A binder for this bacterial DUF3077 family protein faces a mixed chemical problem. The target's helices and loops set hydrophobic side chains among charged groups and backbone amides, so the binder must cover greasy surface without leaving buried polar groups unpaired. The binder here is a helical minibinder of 82 residues. All structures and outcomes below are predictions from a model, untested by experiment.

Target sequence: MDRNTFIANLHRIGSGAAADGQPWPERHQLPGRCLALADADCALSGLRVVLEMLLAAERTRQNGEPEQYVGDRVMEGLVMACQSLCAQAVGRLQPEG

Starting binder sequence: SEEEEVEREVVDTLGRLIRQLARAIGDENMEAVEDYIRRFREFDSLVSNFPLVSERLKRAVRAIVAQAISFGRERLRRMRAQ

Backbone model:
């Protein structure tokens, strides 16, 4: 699979529309549910930052000097942070949470 | 670089899928939740098989996708029990 096809597939998968191209119908939103969605959005923003840190650390290994490398323990910590932030976003979307 | 662009697209797509799953769950739209679970599986497969994605990002994607699918399935179970 070439790069352009890969990116096109990502854009298709990430679209907000149903498979037939129509938007998903919306339902009535309660105030408590709106707050839970805002909290999940905050956790997702943190997740994006941690993923950007992982990418930057990987680029340093590919392009930088060995003394500039982020250590294996830090890389493991960043992966664990991604898992924790995903779990946090999931928890904030639960009805009880 | 080519690799930086690819990995940025991966991160962007992951964020969109998570937000869209959250919206589908909040709307209690079972069809949408089922569809985004399928999209998470396809996303993991595409990322896992593409050479320009680092092994570390592939592992992070897999872990996050597994959690998202688990959450989506739990929410579907609750919706079906109503």
């Amino acid at each position: 699979m070439d790069r352009n096809t890969f990116i096109a597939n990502l854009h298709r998968i990430g679209s907000g529309a149903a498979a037939d191209g129509q938007p998903w119908p919306e339902r009535h939103q309660l105030p408590g549910r709106c707050l839970a969605l805002a909290d999940a959005d905050c956790a997702l923003s943190g997740l994006r930052v941690v993923l950007e840190m992982l990418l930057a650390a990987e680029r340093t290994r590919q392009n930088g000097e060995p003394e500039q490398y982020v250590g294996d323990r830090v890389m493991e910590g960043l992966v664990m942070a991604c898992q924790s932030l995903c779990a946090q976003a999931v928890g904030r979307l639960q009805p009880e949470g | 670089s080519e690799e930086e662009e690819v990995e940025r697209e991966v991160v962007d797509t992951l964020g969109r899928l998570i937000r869209q799953l959250a919206r589908a769950i909040g709307d209690e739209n079972m069809e949408a939740v089922e569809d985004y679970i399928r999209r998470f599986r396809e996303f993991d497969s595409l990322v896992s098989n593409f050479p320009l994605v680092s092994e570390r990002l592939k592992r992070a994607v897999r872990a996050i996708v597994a959690q998202a699918i688990s959450f989506g399935r739990e929410r579907l179970r609750r919706m079906r029990a109503q």

## Design 1: E9H

Binder E9, in helix 1, rests against target I7 and hydrogen-bonds to target H11. Does E9H help or hurt predicted binding?

Neither, so the start remains the running best. Histidine keeps the I7 contact but loses the hydrogen bond, which suggests that this bond is dispensable.

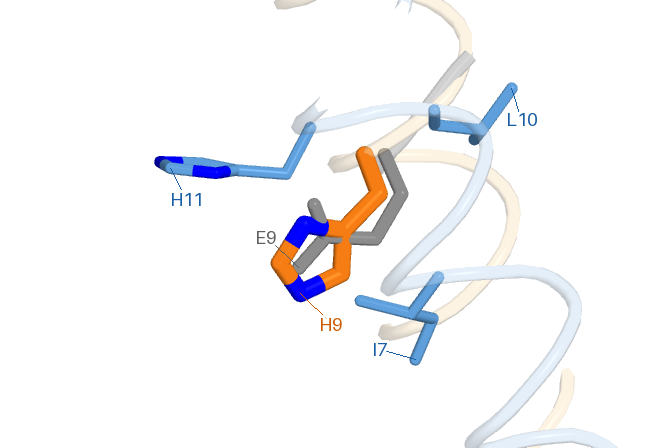
E9H beside target I7, L10 and H11, with the old side chain gray, the new one orange and target residues blue. Each close-up shows one of several predicted models, with close polar atoms joined by dashes; the text follows the consensus of the predictions, so the two can differ.

## Design 2: V11L

Binder V11, in helix 1, has no consistent contact with the target. Is complex formation predicted to be favoured or disfavoured by V11L?

Strongly favoured, and this becomes the running best. Leucine reaches target L51 and L55. The binder also shifts, bringing its I18, R19 and R56 against target C86, L44 and E58, respectively. The extra carbon probably lets the side chain bury hydrophobic surface that valine covers poorly.

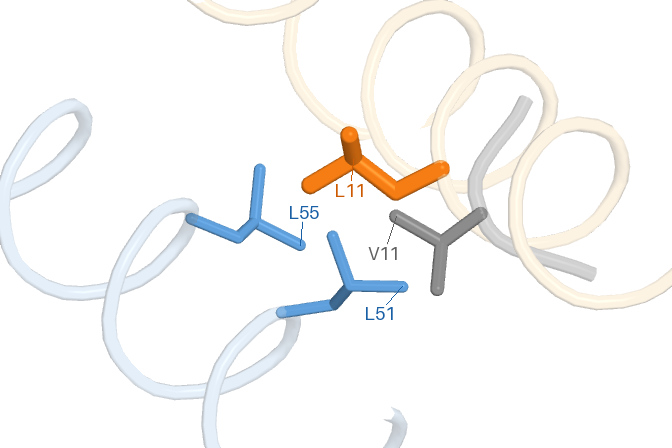
V11L beside target L51 and L55.

## Design 3: R39M + R56G

In helix 2, binder R39 hydrogen-bonds to the backbone of target I13, S15 and A17 and lies against I13. In helix 3, binder R56 touches target M75 and forms a salt bridge with E58, near the like charge of target R61. Is R39M + R56G predicted to be at least as good as the running best?

No, it falls far short. The binder cannot be placed reliably, so its new contacts are unknown. Methionine cannot reproduce arginine's hydrogen bonds, and glycine may loosen helix 3, so either replacement could be responsible.

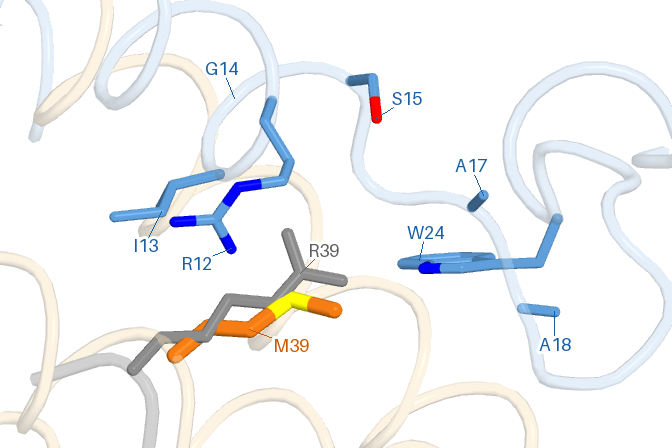
R39M with target R12, I13, G14, S15, A17, A18 and W24.

## Design 4: R19T + D27R

Both positions are in helix 1. Binder R19 pairs with target D41 and touches L44, while binder D27 pairs with target R33 and touches target R27. Does R19T + D27R help or hurt modelled binding?

It hurts. Threonine only grazes L44, and the new arginine forms a salt bridge with target E26. That pairing may not repay the lost ones, especially with target arginines nearby, though the two replacements cannot be judged separately.

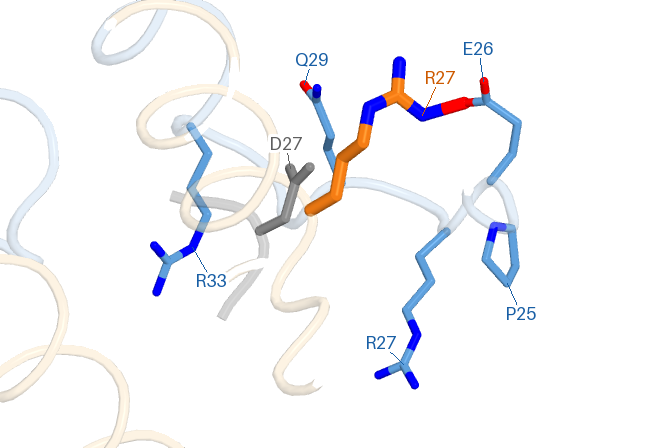
D27R beside target P25, E26, R27, Q29 and R33.

## Design 5: L11V + I25S

In helix 1, binder L11 sits on target L51 and L55, and binder I25 brushes target V90 and L93. Does the model favour or disfavour the complex with L11V + I25S?

It disfavours it. Valine keeps L51 but loses L55, and serine makes only glancing contact with target R33 and L93. Undoing V11L probably accounts for some of the loss, while the share of I25S is unknown.

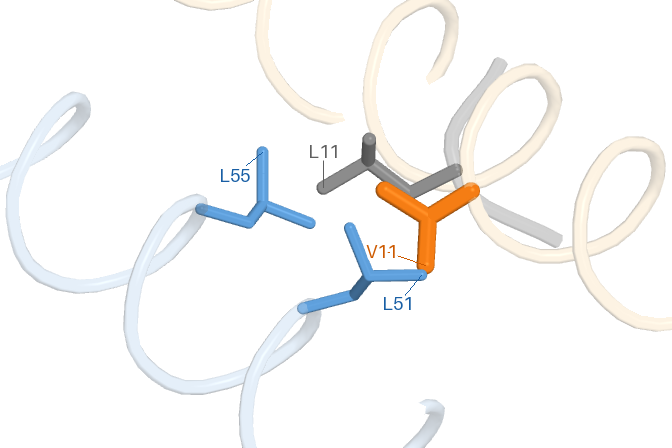
L11V beside target L51 and L55.

## Design 6: E9L

Binder E9 still touches target I7 and hydrogen-bonds to H11. If the bar is the running best's predicted binding, does E9L clear it?

No, it misses by a wide margin. Leucine contacts target I7 and L10, but binder V6 and I18 lose target R3 and C86, respectively. Histidine gives up the same hydrogen bond harmlessly, so the likelier problem is a wholly nonpolar side chain at a position that prefers a polar one.

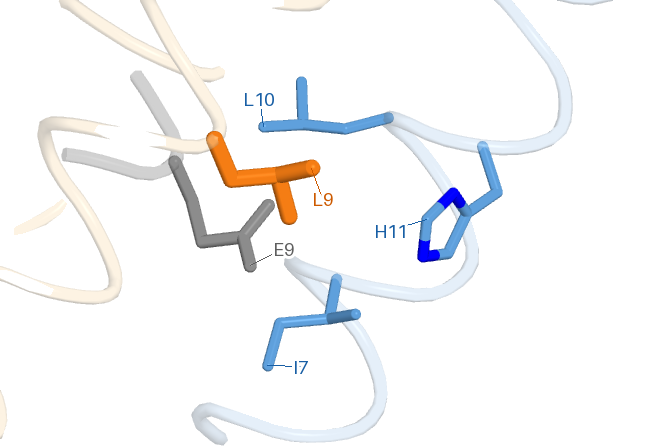
E9L beside target I7, L10 and H11.

## Design 7: Y36M + E42F

In helix 2, binder Y36 lies against target W24 and hydrogen-bonds to it and to the S15 backbone. Binder E42 forms a salt bridge with target R12 and touches I13. Is Y36M + E42F expected to help or hurt binding?

It is expected to hurt badly. Methionine finds no lasting contact, and phenylalanine keeps I13 without the salt bridge. Losing polar links at both positions plausibly loosens this helix's hold on the target.

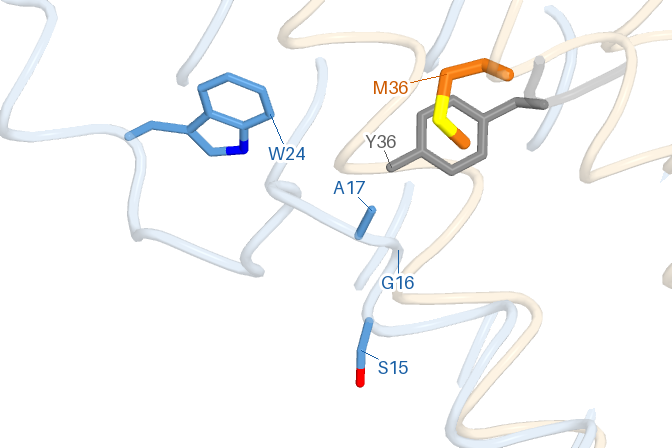
Y36M beside target S15, G16, A17 and W24.

## Design 8: E3R

Binder E3, near the start of helix 1, has no regular partner on the target. Is modelled complex formation favoured or disfavoured by E3R?

Disfavoured. Arginine merely skims target Q62, and the contacts do not explain the decline.

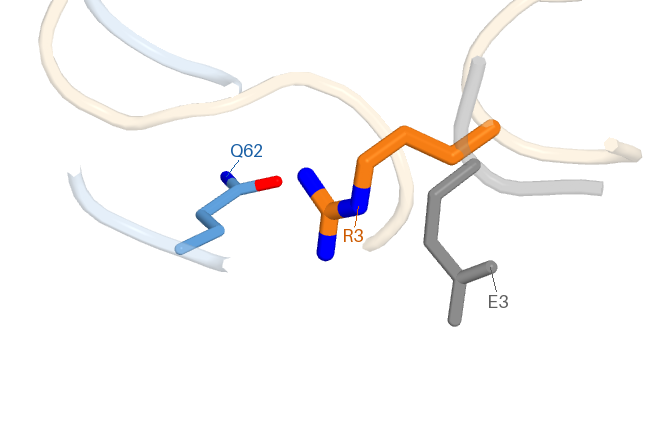
E3R beside target Q62.

## Design 9: R39Y + L46K

Binder R39 holds the backbone of target I13, S15 and A17. Further along helix 2, binder L46 nestles against target M1, F6 and I13. Is R39Y + L46K predicted to match or beat the running best?

No, it falls far below, and no trustworthy arrangement of the complex emerges. Tyrosine is a poor substitute for arginine's hydrogen-bond donors, and lysine brings charge to a hydrophobic patch. Either or both may be at fault.

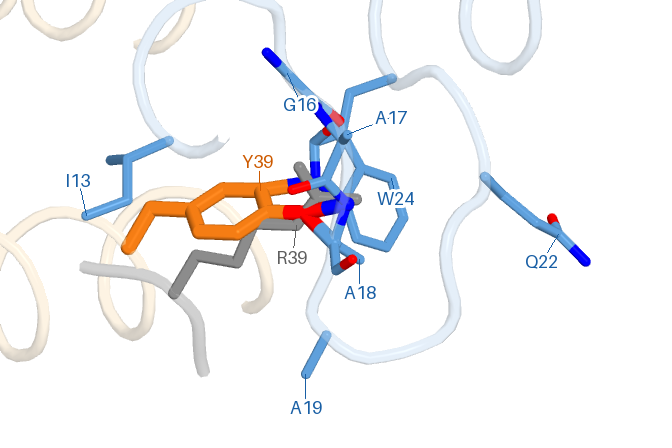
R39Y with target I13, G16, A17, A18, A19, Q22 and W24.

## Design 10: E7A + R75F

Binder E7, in helix 1, lies against target L55, and binder R75, in helix 3, against target Q94. Does E7A + R75F help or hurt predicted binding?

It helps, and both replacements join V11L in the running best. Alanine lightly touches target L55 and E58. F75 rests on target P95 and uses its backbone to hydrogen-bond to Q94, while binder L11 trades target L51 for L54. Aromatic rings pack well on proline, and removing a charge beside leucine may also pay, but neither effect is isolated.

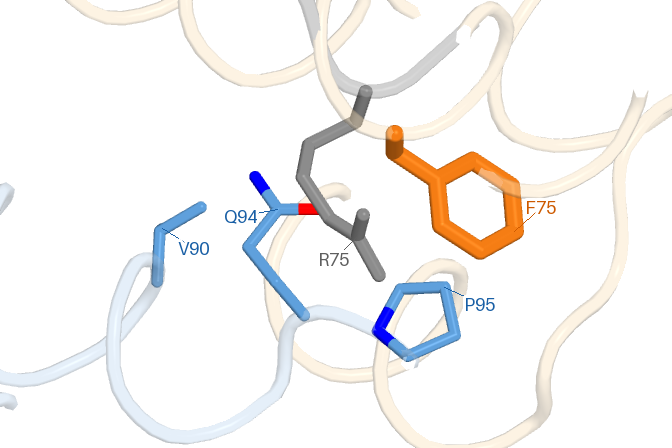
R75F beside target V90, Q94 and P95.

## Design 11: V6W + I25L

Toward opposite ends of helix 1, binder V6 contacts target R3 and F6, and binder I25 contacts target L93. Is the complex predicted to be favoured or disfavoured by V6W + I25L?

Disfavoured. Tryptophan adds target I7 and leucine adds target V90, but binder R23 and Q67 lose hydrogen bonds to the target backbone, and binder L46 leaves target I13. The reshaped side chains may gain local contact at the expense of the wider fit.

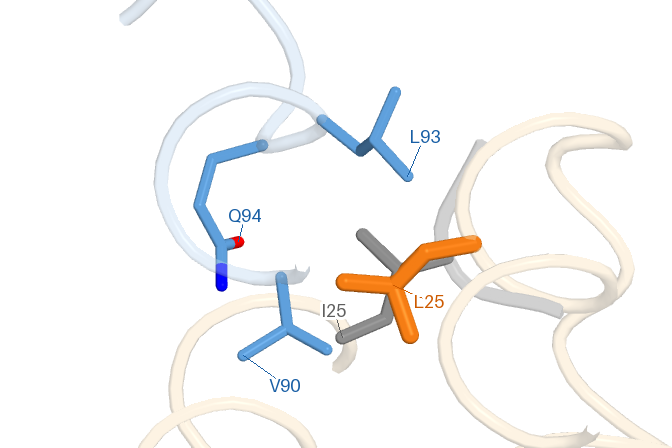
I25L beside target V90, L93 and Q94.

## Design 12: A7S

Binder A7, in helix 1, just reaches target L55 and E58. Is the A7S variant expected to bind at least as well as the running best?

Yes, it about matches it, though alanine is retained. Serine hydrogen-bonds to target Q62, while binder E2 loses its salt bridge to target R3. Such gains and losses may cancel, leaving either small residue acceptable.

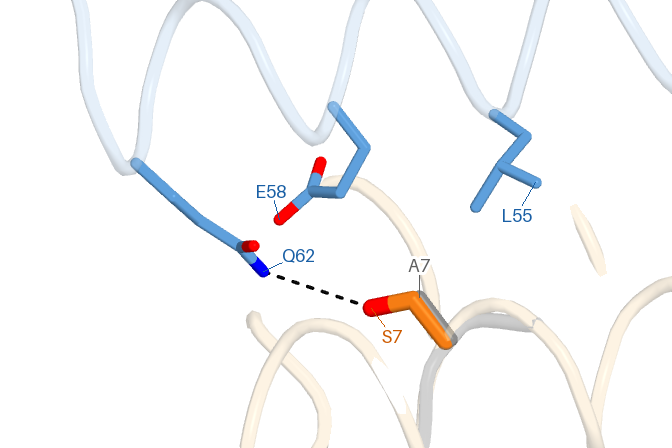
A7S beside target L55, E58 and Q62.

## Design 13: E42F + R56Y

Binder E42 pairs with target R12 and touches I13. Binder R56 now pairs with target D72 and lies against target R61 and M75. Does E42F + R56Y help or hurt computed binding?

It hurts. Phenylalanine keeps I13, and tyrosine touches R61 and hydrogen-bonds to D72, but both salt bridges disappear, which is the likely cost. Both designs containing E42F fare poorly, although neither tests it alone.

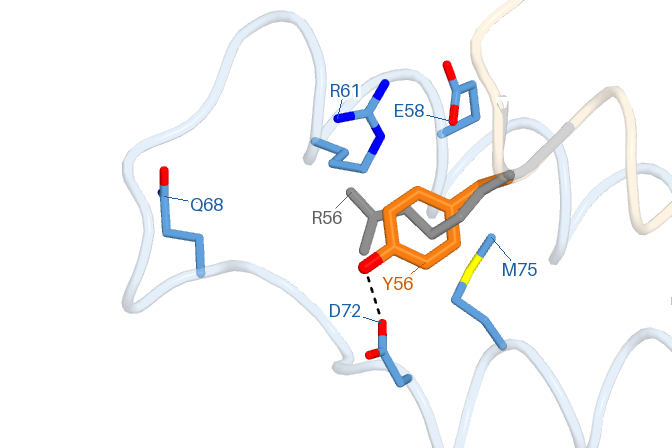
R56Y beside target E58, R61, Q68, D72 and M75.

## Design 14: E3R

In the current running best, binder E3 grazes target Q62. In this setting, is complex formation favoured or disfavoured by E3R?

Neither; predicted formation is essentially unaffected. Arginine now settles against Q62, which may offset whatever it costs in design 8. The running best keeps glutamate, but the comparison shows that a replacement's effect can depend on the surrounding sequence.

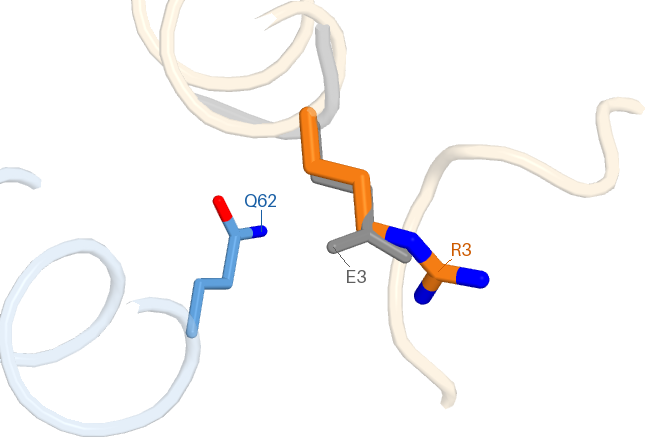
E3R beside target Q62.

## Design 15: Q20Y

Binder Q20, in helix 1, hydrogen-bonds to the backbone of target G14 and touches A18. Does Q20Y reach the standard of the running best in predicted binding?

Yes, it draws roughly level, and the running best is unchanged. Tyrosine lies along target S15 and G16, while binder E31, A32 and D35 take over from binder R23 against target W24. The new packing may compensate for the lost hydrogen bonding.

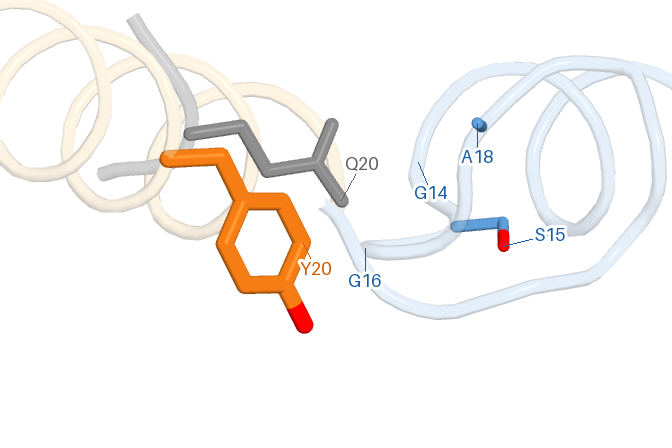
Q20Y beside target G14, S15, G16 and A18.

## Design 16: R19S + A68Q

Binder R19, in helix 1, now pairs with target D20 and touches L44. Binder A68, in helix 3, brushes target C86. Does R19S + A68Q help or hurt predicted binding?

It helps, and becomes the running best. Serine scarcely reaches target R48 and glutamine still only brushes C86, so their own contacts explain little. Elsewhere, binder I18 regains C86 and binder I25 adds target V90 and Q94, suggesting that the pair lets helix 1 seat better.

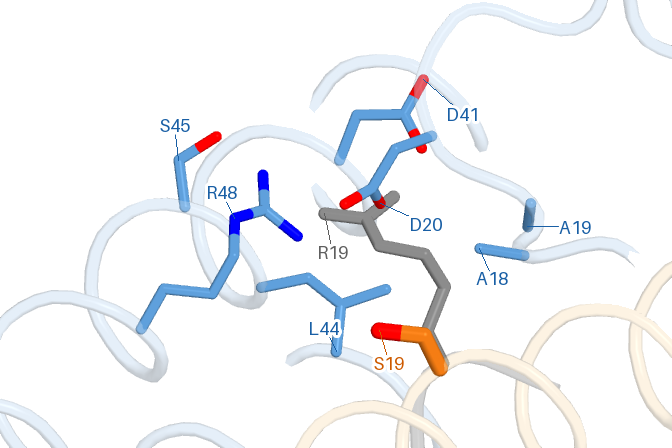
R19S beside target A18, A19, D20, D41, L44, S45 and R48.

## What this target wants

The best design overall carries E7A + V11L + R19S + A68Q + R75F and is predicted to bind far better than the start.

Its sequence: SEEEEVAREVLDTLGRLISQLARAIGDENMEAVEDYIRRFREFDSLVSNFPLVSERLKRAVRAIVAQQISFGREFLRRMRAQ

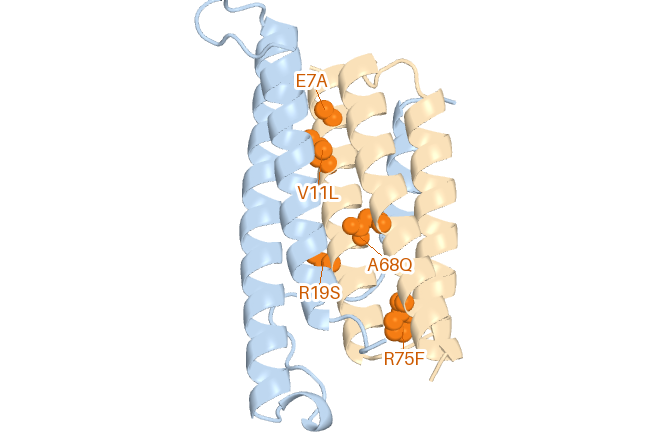
The whole final complex, with the target pale blue, the binder pale orange and side chains that differ from the start as orange spheres.

The predictions most clearly favour leucine over valine at binder position 11, against target L54 and L55. They also favour a small residue at 7 together with phenylalanine at 75, and serine at 19 together with glutamine at 68, each supported only as a pair. In the modelled interface, binder V6, V10, L17, F43, L46 and F50 cover the hydrophobic patch around target F6, L10 and I13, while binder I18, I25 and F71 cover the stretch from target C86 to L93.

Around this packing, the predictions favour a polar residue at binder position 9. On the weaker evidence of paired replacements, they favour keeping binder R39 for the target backbone, E42 for target R12 and R56 for target D72, along with binder D27 and Y36. Position 20 accepts glutamine or tyrosine, and arginine at 3 offers no gain. They disfavour leucine at 9, as well as designs that put a charge at 46, enlarge 6 while changing 25, or exchange the salt bridges at 42 and 56 for aromatic rings.